# Mutating a minibinder against a RelE/ParE family toxin

The target is a type II toxin-antitoxin system RelE/ParE family toxin from Candidatus Nomurabacteria.

Target sequence: MNKVEFARDEVYNFLLSFDDETVAKILGDLELLSELGHLLRPPKSKIIRKDLYELRVMGKLSIRIFYAFYKNKIFILHAFVKKTQKTPKKELEKVINILKYLR

Starting binder: MTFFKVEIDAPKEKAEEVVEEFKKVYKVEVKRIGDRAVEMSRDPNSFIPDLLLLLRGGNPSVLARKSDEELLKEAVERLKKKGYKVKVKELN

Predicted structure:
Amino acid sequence: MNKVEFARDEVYNFLLSFDDETVAKILGDLELLSELGHLLRPPKSKIIRKDLYELRVMGKLSIRIFYAFYKNKIFILHAFVKKTQKTPKKELEKVINILKYLR
Amino acid sequence: MTFFKVEIDAPKEKAEEVVEEFKKVYKVEVKRIGDRAVEMSRDPNSFIPDLLLLLRGGNPSVLARKSDEELLKEAVERLKKKGYKVKVKELN
Repeated sequence: MNKVEFARDEVYNFLLSFDDETVAKILGDLELLSELGHLLRPPKSKIIRKDLYELRVMGKLSIRIFYAFYKNKIFILHAFVKKTQKTPKKELEKVINILKYLR
Repeated sequence: MTFFKVEIDAPKEKAEEVVEEFKKVYKVEVKRIGDRAVEMSRDPNSFIPDLLLLLRGGNPSVLARKSDEELLKEAVERLKKKGYKVKVKELN
């Protein structure tokens, strides 16, 4: 099982802000990510760029959770509710900046 | 992984009493997440709690792991004996 950390408390707080069914799906998918790590496969996980991945939580809301592998841990970097087919540029820019601080 | 949703017909001011009944059964440590949630974990270093009490909206609800079903049954029985109406729903 891979150790998971949140890069910032506000990411975890955001993920807990949804209705109970959505929170349960998020927790379940984070557990799966912890169990599988690099083995987590599409469509649940998508490679965004080198060292940056997107966990896809599907339900009544489409939630995307950016994560990276660093020092034998999985870092949850950023999350948002997907309302369009493509990840908005501003969300990607936020996570790239967070990733710079991790390195 | 699958969760049960435990709905407790009580005002959210009763959340501390609900937490205490779960603590007596699960032997967990408690961590408050602002005023929106209470994490309950047997291992305080685990990033995913064993129980998550959610305080948004009206009545408190608890997400509980299916793998702990026997402990959940005991905690629910304790709450019912204290006069709470409790509903358990399987999620996923």

Every structure and binding outcome here is a computed prediction, not a measurement.

## The binder's strands and the target's helices

The first candidate, with binder mutations L52I and R65N, should bind less avidly than its parent sequence, the starting design. In the parent, L52 on strand 4 grazes target L16, V23 and L27, while R65 on strand 5 forms a salt bridge with target E31. Neutral asparagine cannot pair charges, a possible cost, but the candidate has no reliable pose to confirm this.

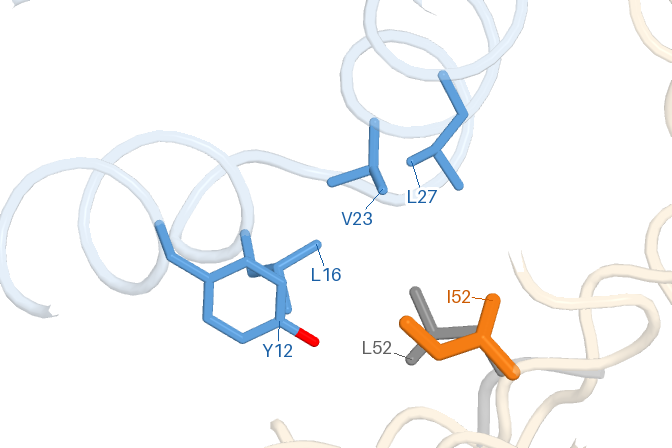
L52I near target Y12, L16, V23 and L27, with the old side chain gray, the new one orange and target residues blue. Dashes in these pictures mark polar contacts in a single prediction; only those that persist from model to model count as bonds in the text.

Next come K5R and L91A, and predicted affinity worsens. On strand 1, arginine still lies against target D20 but lacks lysine's salt bridge. In a loop, the shorter A91 gives up leucine's contact with target E21. Binder R56 also loses its bridge to target D20, so weaker pairing with that aspartate may contribute.

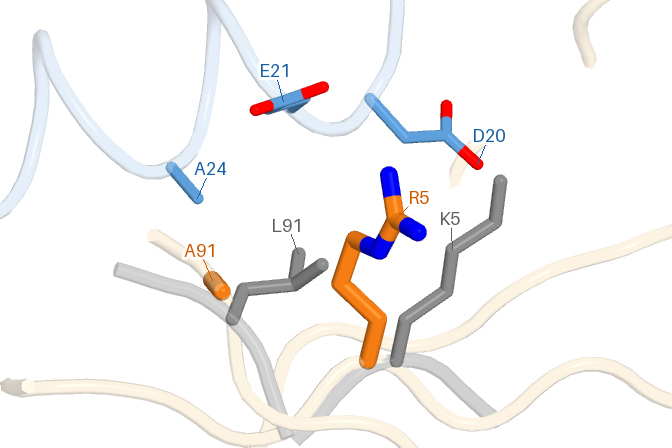
K5R and L91A beside target D20, E21 and A24.

Carrying E7K, L53M and R65K, the binder is improved in predicted binding. Positions 7 and 53 make no lasting target contact before or after, and K65 bridges to target E31 as arginine does. Binder L54 gains packing against target V23, while binder R36 loses a hydrogen bond to the backbone of target N13. The added packing may help, but no single mutation can be credited. All three enter the parent sequence.

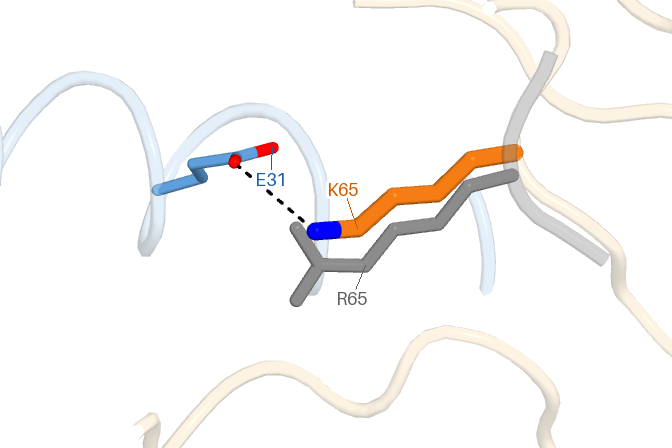
R65K beside target E31.

With F3M and E39L introduced, computed affinity falls sharply, and no dependable pose emerges. The parent's F3, on strand 1, rests on target A24 and L27, and its E39, on strand 3, hydrogen-bonds to target Y12. Leucine cannot make that bond, and flexible methionine may fit the helix less well than a flat ring.

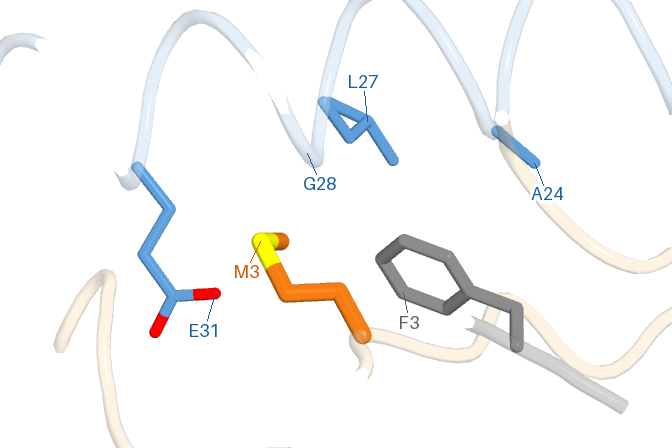
F3M, overlaid on the parent's pose, with target A24, L27, G28 and E31.

## The loops and their neighboring strands

The binder with F47G, L63E and Y84V should bind far less avidly than the parent sequence. Glycine strips away the loop's ring, which packs against target V4 and L30. On strand 5, E63 still reaches target V23 and A24 but brings negative charge near target D20, which loses its hydrogen bond from binder S61. Lost packing and repulsion are both plausible causes, while position 84 makes no stable contact.

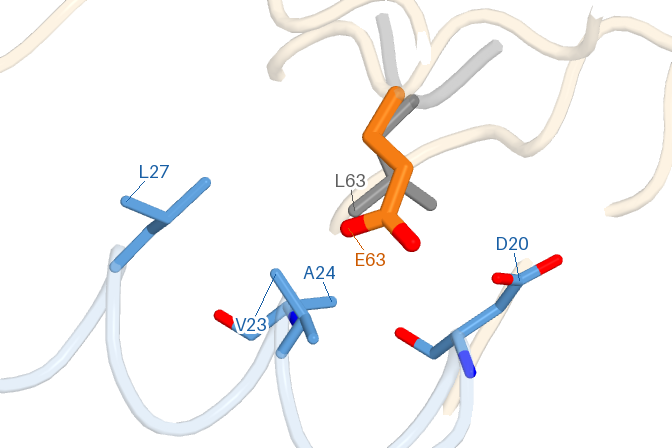
L63E among target D20, V23, A24 and L27.

For K5R with F47L, predicted affinity is roughly maintained, and the parent sequence stays. L47 keeps the contacts with target V4 and L30 and adds F6, suggesting that this hydrophobic patch accepts leucine. The salt bridges from binder positions 5 and 65 both disappear, so neither seems indispensable here.

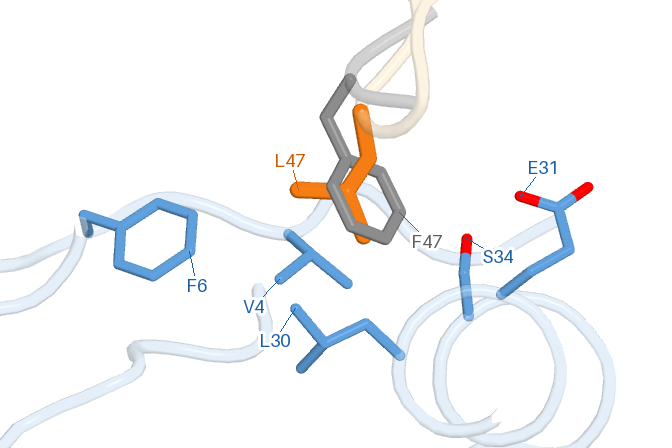
F47L with target V4, F6, L30, E31 and S34.

Carrying R56E and K65F, the binder is severely impaired in modelled binding and cannot be placed with confidence. The parent's loop residue R56 hydrogen-bonds to the backbone of target L16 and F18, leans on D19 and bridges to D20. Glutamate cannot donate those bonds and probably repels the aspartates. Phenylalanine at 65 also forfeits the charge pairing with target E31.

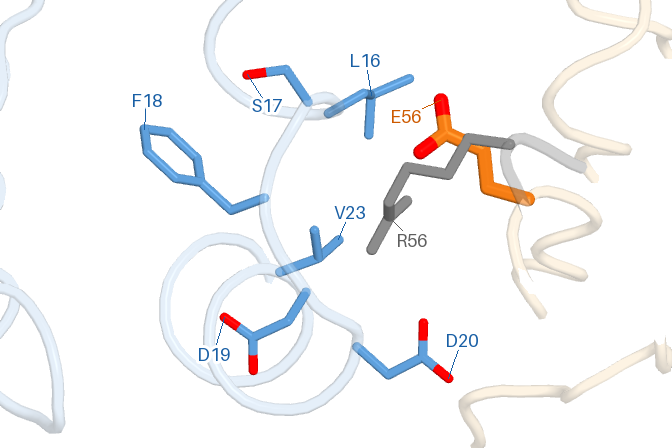
R56E beside target L16, F18, D19 and D20.

With F3L, R36A and K65N introduced, expected affinity drops steeply, leaving the pose uncertain. Leucine offers target A24 and L27 less surface than phenylalanine, alanine shortens a strand 3 side chain that only brushes target N13, and asparagine removes the charge facing target E31. Their effects cannot be separated.

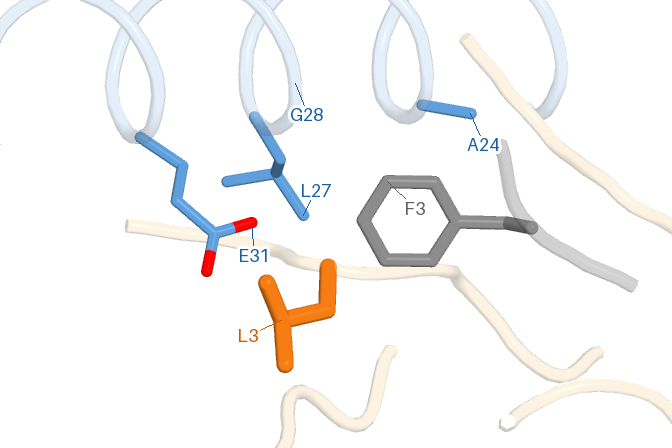
F3L, overlaid on the parent's pose, near target A24, L27, G28 and E31.

The candidate with K65R, K89Q and L91Y should bind much less avidly than the parent sequence. R65 keeps the bridge to target E31, and position 89 on strand 6 stays out of steady contact. Y91 packs against target E21 and A24, which leucine only skims, while binder F3 loses its contact with that alanine. The bulkier tyrosine may disturb F3, though the contacts hardly explain so large a decline.

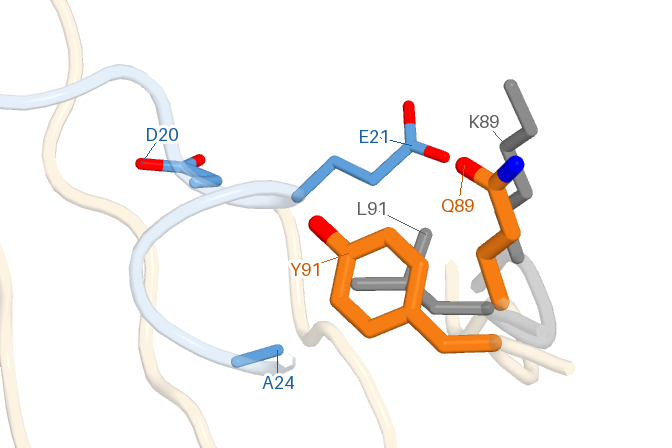
L91Y and K89Q with target D20, E21 and A24.

## The strands facing target Y12 and D20

The next candidate combines E39G and M40I, and predicted affinity worsens greatly. On strand 3, the parent's E39 packs against and hydrogen-bonds to target Y12, whereas its M40 has no regular target partner. Glycine removes the bonding side chain and may loosen the strand, but there is no trustworthy pose to inspect.

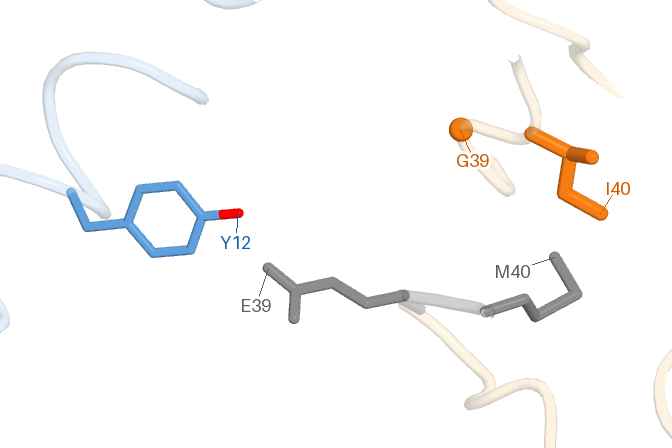
E39G and M40I, overlaid on the parent's pose, beside target Y12.

Carrying L52I and L54K, the binder is strongly impaired in computed binding, and its placement is unresolved. Both leucines sit on strand 4, where L52 touches the target lightly and L54 packs against target D20 and V23. Branching nearer the backbone at 52, or a charge at 54, could upset this nonpolar surface.

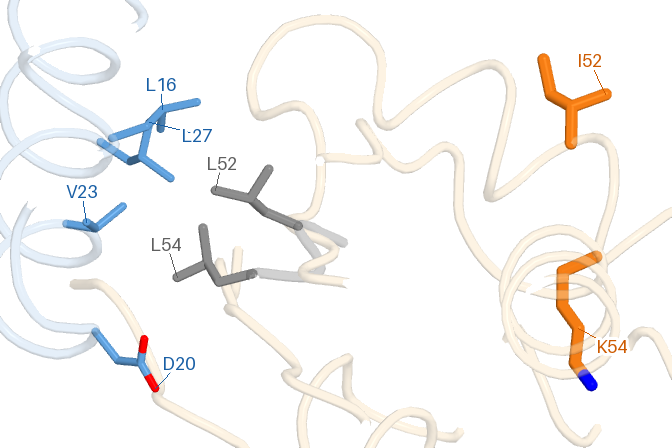
L52I and L54K, overlaid on the parent's pose, with target L16, D20, V23 and L27.

With F47L, L54K and K65R introduced, predicted affinity falls. L47 contacts target V4 and F6 but not L30, and R65 retains the bridge to target E31. K54 trades leucine's packing for a salt bridge with target D20 and hydrogen bonds to the backbone of target L16 and F18. Meanwhile, binder R56 loses its bond to target L16, and binder L63 loses target A24. Lysine may be competing with R56, so its new polar contacts need not be a net gain.

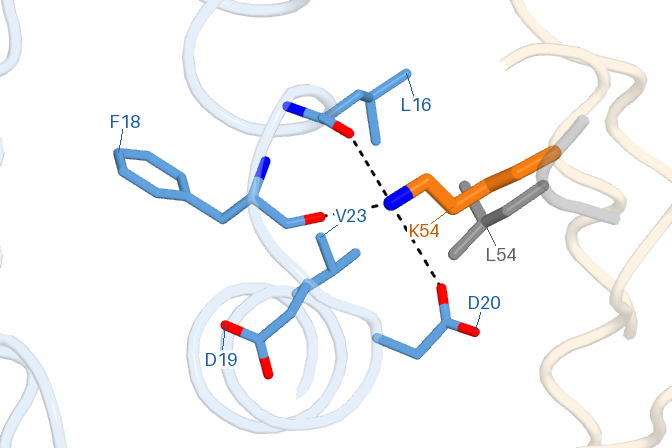
L54K beside target L16, F18, D19, D20 and V23.

The binder with R36K and E39I should bind far less avidly than the parent sequence, and it has no convincing pose. Lysine preserves the charge of a residue that scarcely reaches target N13, whereas isoleucine cannot hydrogen-bond to target Y12. The mutation at 39 looks the likelier cause, although it is not tested alone.

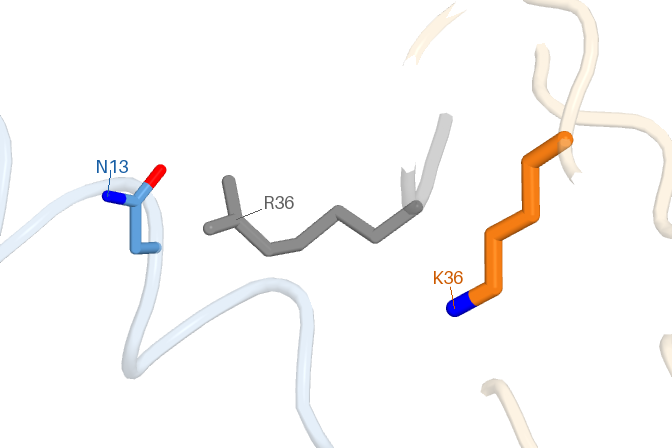
R36K, overlaid on the parent's pose, next to target N13.

For L54P with L91G, modelled affinity worsens greatly and the pose is in doubt. Proline replaces the leucine lying against target D20 and V23 and, lacking a backbone amide hydrogen, may distort strand 4. Glycine removes a side chain that lightly touches target D20, E21 and A24.

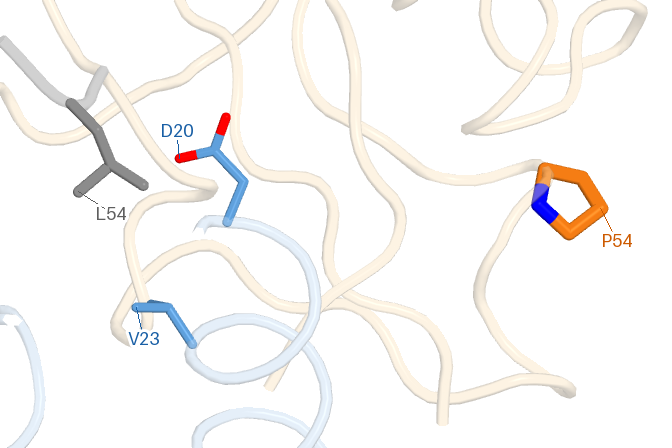
L54P, overlaid on the parent's pose, with target D20 and V23.

Carrying K5I, E39V and L63F, the binder is heavily impaired in predicted binding, with no reliable placement. Nonpolar side chains at 5 and 39 can supply neither the salt bridge to target D20 nor the hydrogen bond to target Y12. Phenylalanine may also be too large where binder L63 meets target V23 and A24.

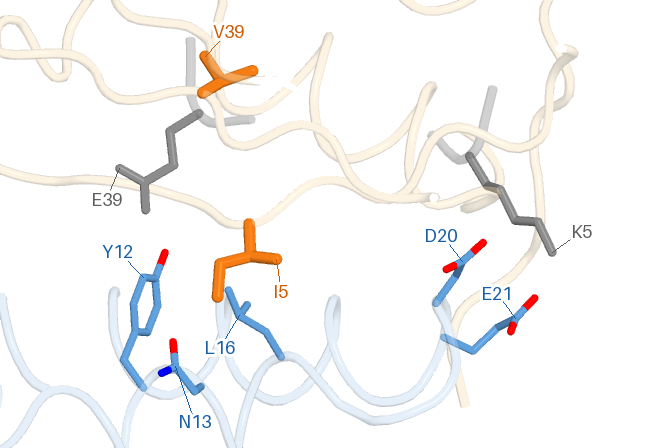
K5I and E39V, overlaid on the parent's pose, near target Y12, N13, L16, D20 and E21.

## Strand 5 and the surrounding surface

With I33N, L63F and K65E introduced, expected affinity falls sharply, and the bound arrangement is unclear. Asparagine replaces strand 2's hydrophobic contact with target Y12, phenylalanine again adds bulk facing target V23 and A24, and glutamate would confront target E31 with a like charge. Any of these could contribute.

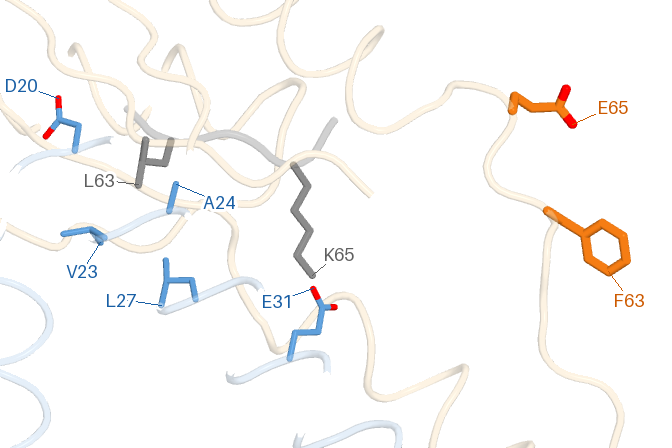
L63F and K65E, overlaid on the parent's pose, with target D20, V23, A24, L27 and E31.

The candidate with S67K and Y84F should bind more avidly than the parent sequence, and both mutations are kept. Neither loop position holds a steady target contact before or after, so the contacts do not explain the gain. Longer-range electrostatics or a subtle change in the fold might be responsible.

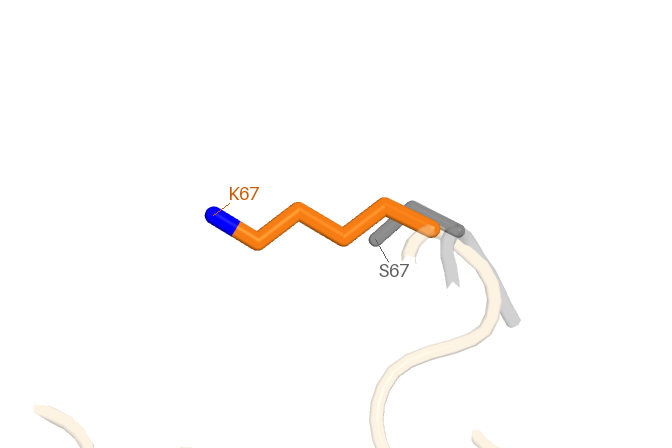
S67K, with no target residue close enough to be drawn.

## What the target wants from a binder

The best design carries E7K, L53M, R65K, S67K and Y84F. Its interface is modelled with confidence, and it is predicted to bind far better than the starting binder.

Final sequence: MTFFKVKIDAPKEKAEEVVEEFKKVYKVEVKRIGDRAVEMSRDPNSFIPDLLMLLRGGNPSVLAKKKDEELLKEAVERLKKKGFKVKVKELN

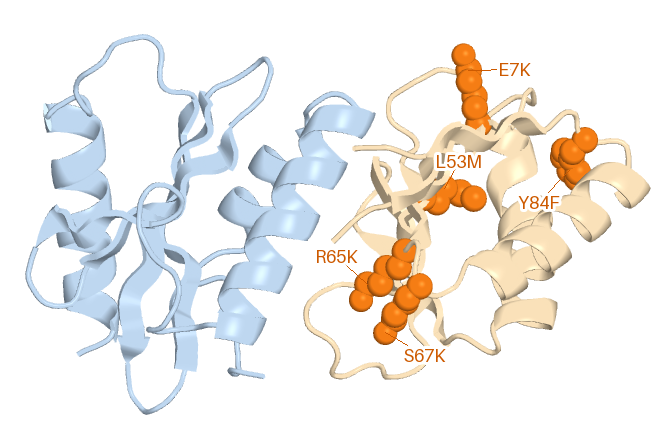
The final complex, with the target pale blue, the binder pale orange and side chains that differ from the start as orange spheres.

The predictions favor a hydrophobic surface of binder F3, I48, L54 and L63 along target V23, A24 and L27. Binder position 47 suits phenylalanine, or perhaps leucine, against target V4, F6 and L30.

They also favor polar partners around that surface. Binder K5, R56 and S61 engage target D20, with R56 also bonding to the target backbone. Binder E39 hydrogen-bonds to target Y12 while binder I33 packs against it, and a positive side chain at 65, lysine in the best design, faces target E31.

Candidates fare worse in the predictions when they place acids near target D20 or E31, replace binder F3, E39, L54 or L63, or put glycine or proline in contacting strands. These lessons are inferred from combined mutations. The predicted gains preserve the interface's chemistry and mostly change positions outside it.